The target was dihydrofolate reductase from Beutenbergiaceae.

Target sequence: MLGMVWAQTPAGTIAADGDLPWDVPEDFAHFRETVAGHPVIMGRTTWESMPPSMRPMPNSRSVVVTRNAEFEATGGEVVTSLEAALELLAEPADLEEVWVMGGGQIYAAALAYADELLVSEIDVEEPEGDLTPAPSIEEGSWREDTPNDIAGWRTSENGTRWRVRRWVRAGRP

Starting binder sequence: LSDEEERRRLAGMTDSELMRFMKDYMRENRPRIEKLAANDEDNDAYGISGRENYADIFLSLQRAFSFMKLAALQ

Modelled complex:
Amino acid sequence: MLGMVWAQTPAGTIAADGDLPWDVPEDFAHFRETVAGHPVIMGRTTWESMPPSMRPMPNSRSVVVTRNAEFEATGGEVVTSLEAALELLAEPADLEEVWVMGGGQIYAAALAYADELLVSEIDVEEPEGDLTPAPSIEEGSWREDTPNDIAGWRTSENGTRWRVRRWVRAGRP
Amino acid sequence: LSDEEERRRLAGMTDSELMRFMKDYMRENRPRIEKLAANDEDNDAYGISGRENYADIFLSLQRAFSFMKLAALQ
Repeated sequence: MLGMVWAQTPAGTIAADGDLPWDVPEDFAHFRETVAGHPVIMGRTTWESMPPSMRPMPNSRSVVVTRNAEFEATGGEVVTSLEAALELLAEPADLEEVWVMGGGQIYAAALAYADELLVSEIDVEEPEGDLTPAPSIEEGSWREDTPNDIAGWRTSENGTRWRVRRWVRAGRP
Repeated sequence: LSDEEERRRLAGMTDSELMRFMKDYMRENRPRIEKLAANDEDNDAYGISGRENYADIFLSLQRAFSFMKLAALQ
């Protein structure tokens, strides 16, 4: 199973003027619990953007995708394409979960292969400024399939409402 | 502080503290990260702008920071 995971406002905004327009620490815990122990796939510029103290990410295999086959990611595994990352990770059982974290080129490539999207919606007013959009969930290609036990709005300690929605490909049983 | 000492410090933070640390990191490093995203040689191959690449790196970093509490389990 290949999954993609992110957070946005209900209108699909992930950033305003390059800053995060919300403060929901509970979403951190949700993401961590979902992905912990499972391999993650990221692009080279995402790897390079992390502080050195976070490389490799704890308790998960980090697979770094770059066309530069000589790139060294100490503590991570380097491959030259998303397809090569998926081949590398197929050695575990084919039921094992794998999550894409991004950079932009990895998200664009992963949309062709992803089985599942986990999207946190953070119920804040749309911020002003230079808005950055989330990846598009194309209607007709994706069907919402949020499990009942996680469905619905939750309230953060700071009063902000947020929820998780799960999307699966339409036409896959 | 060494990378390992900082790793332990991050692992001891609450999620609220981690989110604040993340926001400070992203603000302080924004020019460097924007430059990395803009100069990414694969942008044209995937048909994305440097700005779109930055947005996706931004998403990835907020997710990566949440993982730092797992370092305390090692």

All structures and outcomes described here are unverified computational predictions, not measurements.

Trial 1 made Q62F+F65N in the starting binder, which served as the current lead. Binder Q62 had grazed target L20, W22 and F28, while F65 lay against target F28, P51 and M54. The pair was likely detrimental to binding. F62 met target L20 and F28, but N65 kept only M54, suggesting that a small polar amide covered this nonpolar patch poorly.

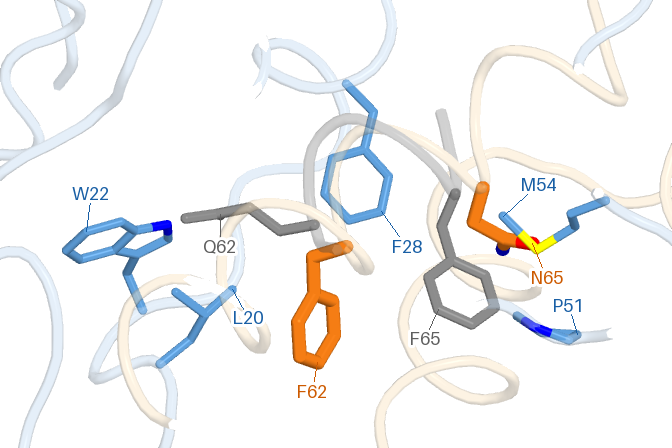
Q62F+F65N near target L20, W22, F28, P51 and M54, with old side chains gray, new ones orange and target residues blue. These views use one predicted model apiece and draw its polar contacts as dashes; a bond that most other predictions lack is treated as absent in the text.

Trial 2 made D56A+F58K. Binder D56 had touched target G103, G104 and Y107, and F58 had covered target A15, G18, D19 and L20. Carrying these edits, the binder probably bound no differently from the current lead. A56 retained only G103, while K58 formed a salt bridge with target D19 and a hydrogen bond to the G18 backbone, perhaps offsetting the lost packing.

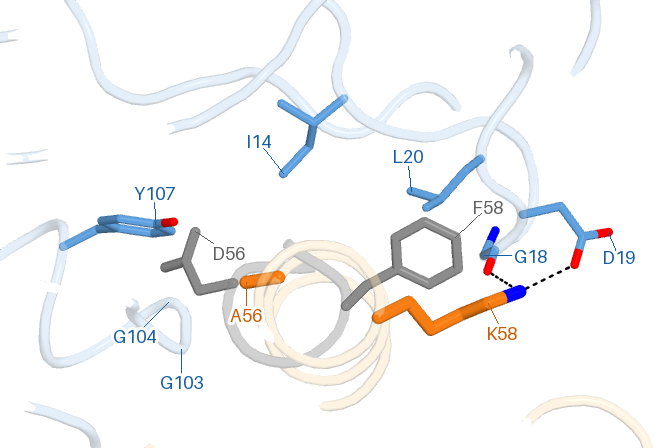
D56A+F58K near target G18, D19, L20, G103, G104 and Y107.

Trial 3 combined D42F+F65H, replacing an aspartate beside target R67 and the phenylalanine on target F28, P51 and M54. The computed outcome was negative for binding. F42 reached target R44 and N68, while H65, like the earlier asparagine, held only M54. A polar ring apparently could not stand in for phenylalanine, although D42F may have contributed.

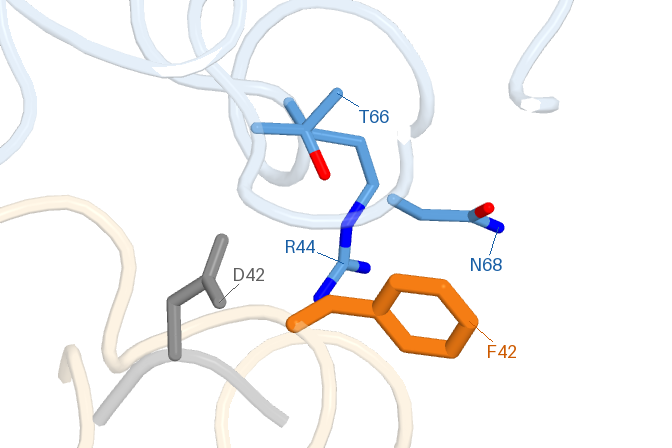
D42F near target R44, T66 and N68, with the old binder overlaid on the new pose.

Trial 4 made N53L+Q62N. Binder N53 had hydrogen-bonded to the backbone of target G104, and Q62 had skimmed target L20, W22 and F28. The pair was likely neutral for binding. L53 found no stable partner, while N62 settled against target F28. New polar bonds from binder E41 and D42 to target R44, T66 and R67 may have compensated.

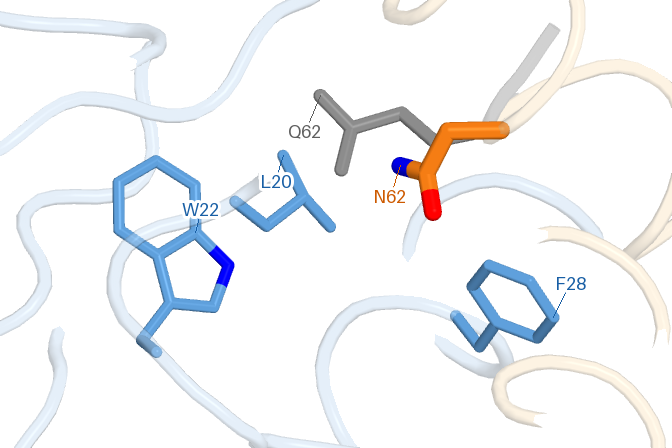
Q62N near target L20, W22 and F28.

Trial 5 made L59M+K69Q. Binder L59 had rested against target W6 and I14, and K69 lay close to the like charge of target R32. The resulting binder was probably about as strong as the current lead. M59 exchanged target W6 for Y107, and Q69 hydrogen-bonded to target R32. Removing the apparent charge repulsion brought no evident net gain.

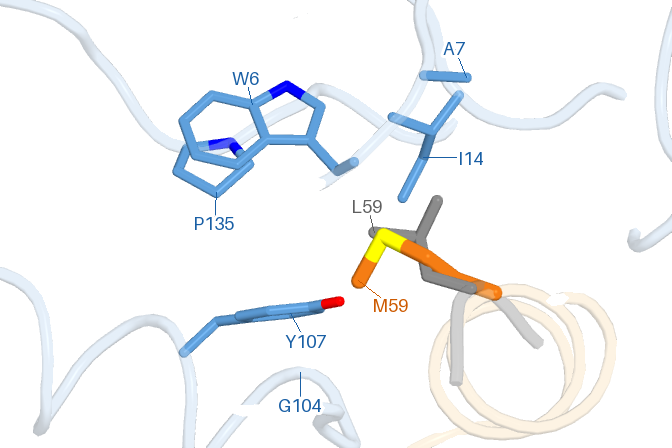
L59M near target W6, I14 and Y107.

Trial 6 combined D3L+Y25L. Binder D3 had touched target P52 and S53, while Y25 lay against target P51 and hydrogen-bonded to the S49 backbone. The computed effect on binding was unfavorable. L3 kept both contacts, but L25 lost the hydrogen bond and scarcely reached P51. The tyrosine's reach and hydroxyl therefore seemed the likelier loss.

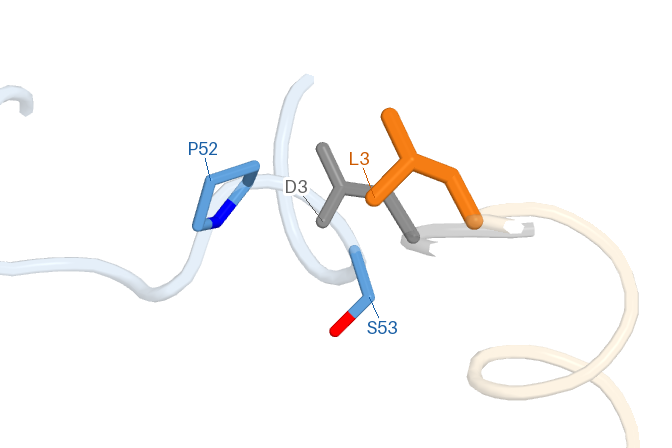
D3L near target P52 and S53.

Trial 7 made R51E+S60A. Binder R51 had formed a salt bridge with target D130, and S60 had touched target T46 and M101, hydrogen-bonding to the latter's backbone. These edits likely left binding unchanged. E51 only brushed target Q105, and A60 sat against target T46 and G102. Both polar bonds seemed dispensable, though new hydrogen bonds from binder D42 could have masked a cost.

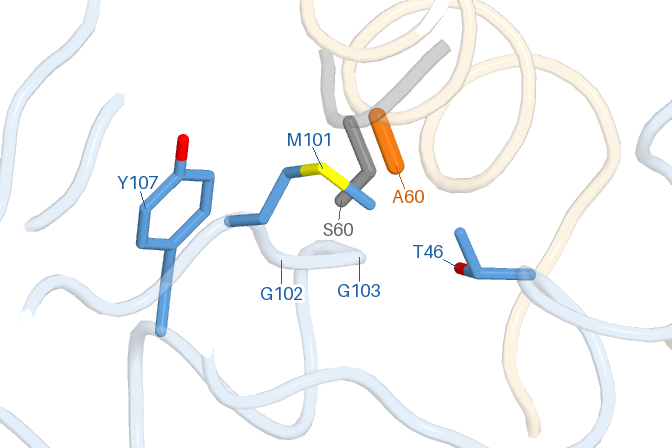
S60A near target T46, M101 and G102.

Trial 8 made D15I+A55Q. Binder D15 had contacted target P25 and F28 and formed a salt bridge with target R32, while A55 touched target T132. With these edits, the binder was probably weaker than the current lead. Q55 still met T132, but I15 kept only F28, and binder M19 lost target D23, V24 and P25. Losing the salt bridge may have loosened this part of the second helix.

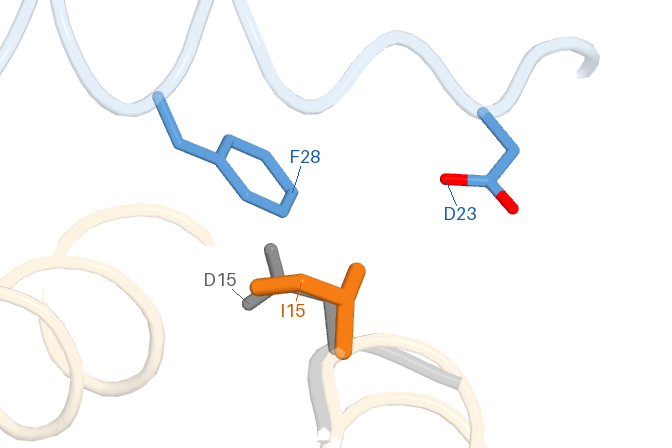
D15I near target D23 and F28, with the old binder overlaid on the new pose.

Trial 9 combined D56Y+Q62S. Binder D56 had lain against target G103, G104 and Y107, with Q62 at the fringe of target L20, W22 and F28. The computed outcome was positive for binding, and this design became the current lead. Y56 kept the aspartate's partners, added target I14, T132, A134 and P135, and hydrogen-bonded to the P133 backbone. The ring plausibly filled a pocket while its hydroxyl found a partner, but S62, now touching target F28, may have shared the credit.

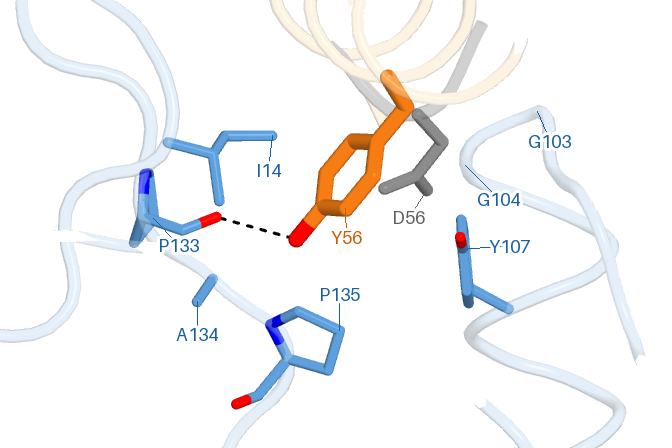
D56Y near target I14, G103, G104, Y107, P133, A134 and P135.

Trial 10 made A55N+S66Y. Binder A55 had touched target T132, while S66 lay against target F28 and bonded through its backbone to target R32. The pair was likely very detrimental to binding. N55 hydrogen-bonded to target T132 and the G18 backbone, and Y66 met target F28 and R32. These contacts did not explain the drop, though larger side chains may have crowded the interface.

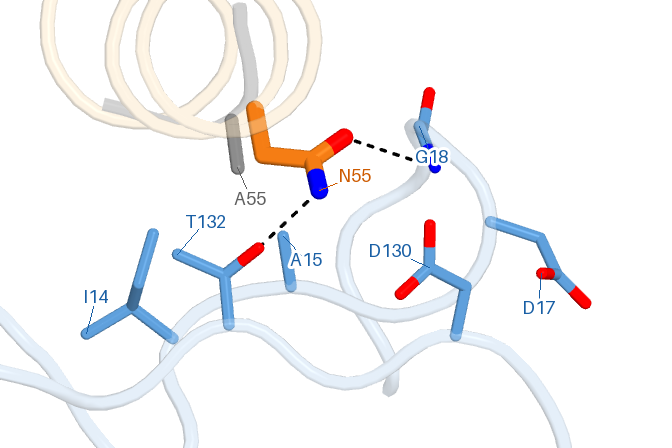
A55N near target A15, G18 and T132.

Trial 11 made K23R+R63G. Binder K23 had hydrogen-bonded to the backbone of target W22, and R63 had leaned on target F31. Carrying both, the binder was probably stronger, and it became the current lead. R23 bonded to the backbones of target L20 and W22 and formed a salt bridge with target D23, as suits arginine's several donors. G63 hardly reached target F31, but removing a bulky charge from that nonpolar neighborhood may also have helped.

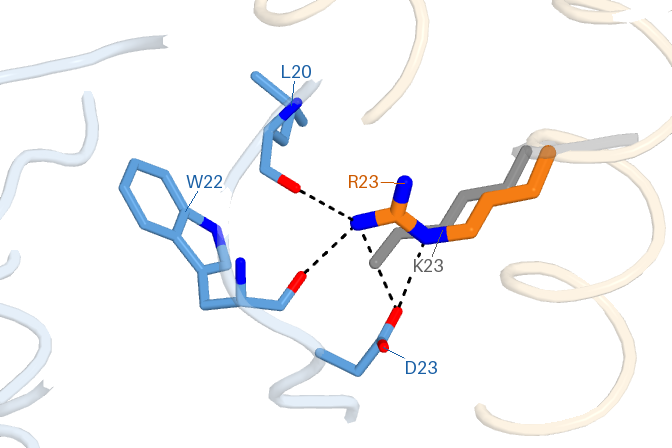
K23R near target L20, W22 and D23.

Trial 12 combined D3S+F65N. Binder D3 had touched target S53, and F65 had covered target P51 and M54. The computed outcome was strongly negative for binding. The pose shifted, leaving S3 with only glancing contact and N65 hydrogen-bonded to target D27 and the W6 backbone. This again suggested that the phenylalanine helped seat the binder, though it was never changed alone.

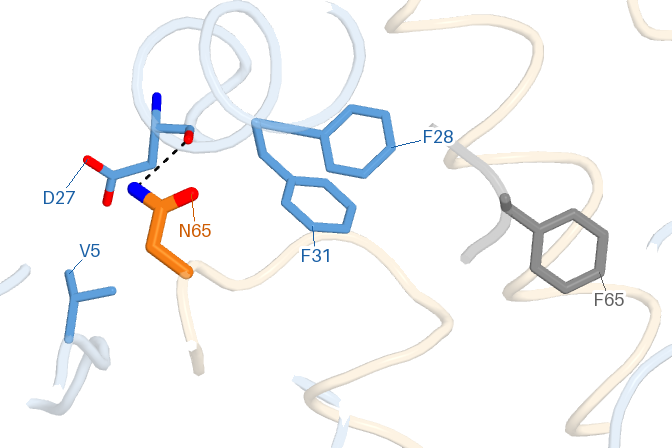
F65N near target V5, D27, F28 and F31, with the old binder overlaid on the new pose.

Trial 13 made D3P+A72D. Binder D3 had rested on target S53, while A72 had no lasting target contact. The pair was likely neutral for binding. P3 still touched S53 and D72 remained unengaged, so these positions near the binder's ends appeared tolerant.

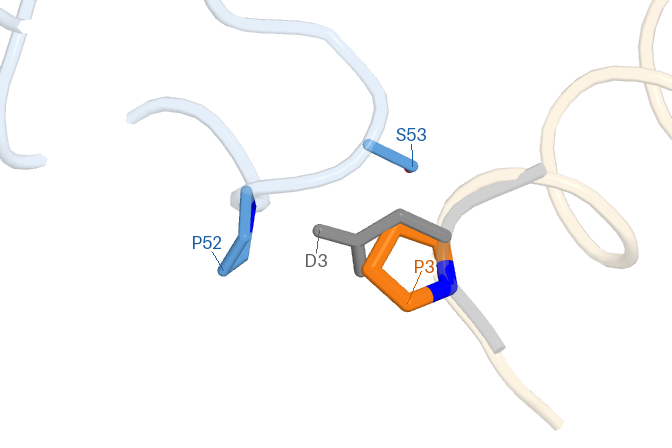
D3P near target P52 and S53.

Trial 14 made D40L+N53Y. Binder D40 had hydrogen-bonded to target T45, and N53 to the backbone of target G104. The edited binder was probably weaker than the current lead. L40 made no consistent contact, and Y53 merely grazed target Q105. Two hydrogen bonds had gone with little packing in return, a plausible cause.

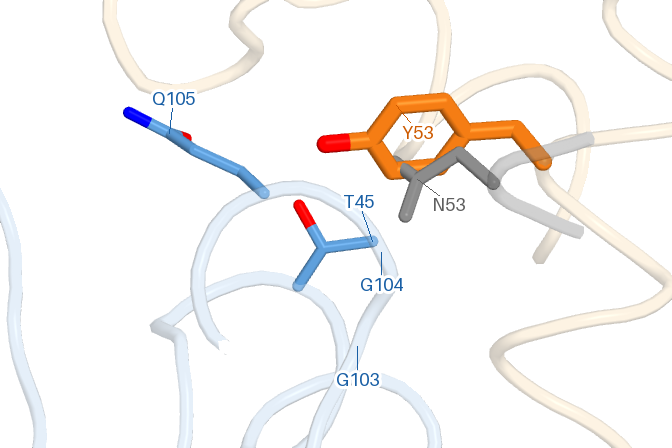
N53Y near target T45, G103, G104 and Q105.

Trial 15 combined D15W+N39T. Binder D15 had touched target P25 and F28 and paired with target R32, while N39 brushed target R44. The computed effect on binding was negative. W15 spread over target F28, A29 and R32, and T39 had no steady partner. As with isoleucine, a nonpolar side chain at position 15 apparently failed to replace the salt bridge.

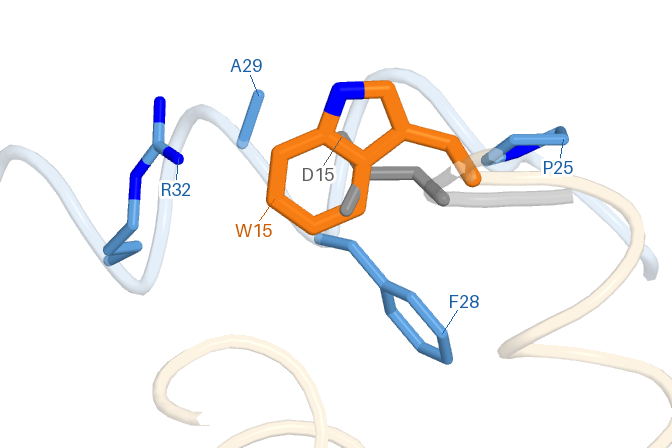
D15W near target P25, F28, A29 and R32.

Trial 16 made Y56K+F58D. Binder Y56 had occupied the pocket around target I14, Y107 and P135, and F58 had lain against target D19 and L20. The pair was likely highly detrimental to binding. The binder adopted a different pose, with K56 unengaged and D58 just reaching target T132. Losing both rings probably removed an anchor, and D58 may have been repelled by target D19, which lysine had paired with earlier.

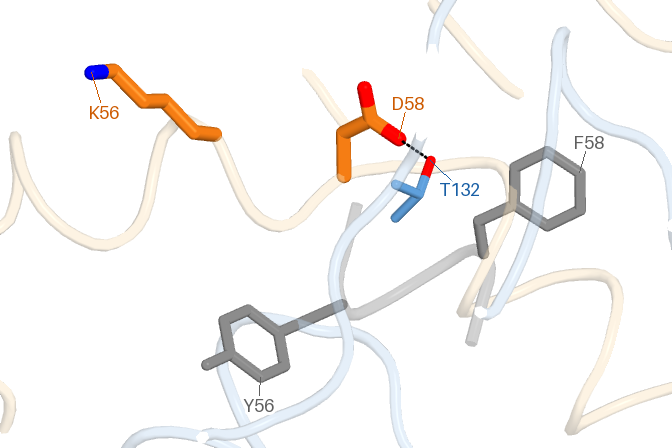
Y56K+F58D near target T132, with the old binder overlaid on the new pose.

Trial 17 made N43A+N53Q. Binder N43 had hydrogen-bonded to target Q105, and N53 to the backbone of target G104. With these edits, the binder was probably stronger, and it became the current lead. A43 largely released Q105, while Q53 kept the G104 bond, added hydrogen bonds to target T45 and Q105, and touched G103. The longer amide seemed to bridge partners that asparagine could not reach, although neither edit was tested alone.

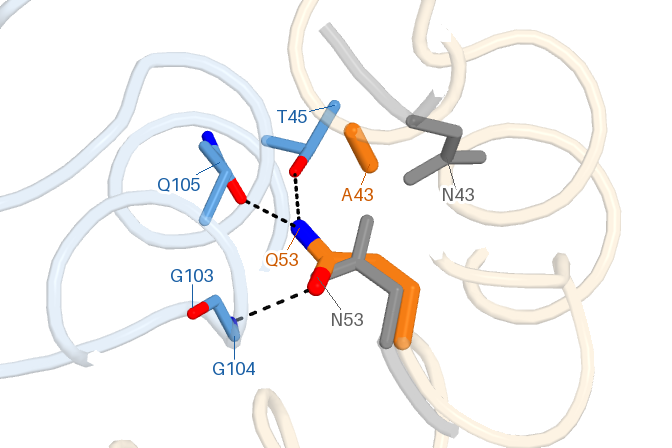
N43A+N53Q near target T45, G103, G104 and Q105.

That design was the best overall, carrying K23R+N43A+N53Q+D56Y+Q62S+R63G. It had a confidently modelled interface and was predicted to bind far better than the starting binder.

Final binder sequence: LSDEEERRRLAGMTDSELMRFMRDYMRENRPRIEKLAANDEDADAYGISGREQYAYIFLSLSGAFSFMKLAALQ

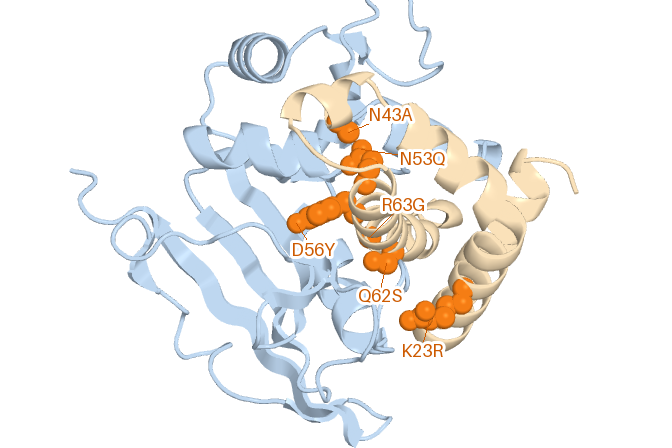
The final complex, with the target pale blue, the binder pale orange and side chains that differ from the start as orange spheres.

Because the edits came in pairs, each positional preference is an inference. The predictions favor aromatic side chains at three binder positions: Y56 in the pocket lined by target I14, Y107 and P135, F65 against target P51 and M54, and Y25 reaching target P51 and the S49 backbone. Around these, they favor polar groups with matching reach and charge: binder D15 for target R32, R23 for target D23 and the nearby backbone, and Q53 for target T45, G104 and Q105. Small residues suited binder positions 62 and 63, near target F28 and F31, while position 58 tolerated phenylalanine or lysine beside target D19.

The predictions disfavor polar replacements for binder F65, nonpolar replacements for D15, and leucine in place of Y25. They also argue against jointly enlarging binder positions 55 and 66, removing the hydrogen bonds at both 40 and 53, or exchanging the rings at 56 and 58 for lysine and aspartate.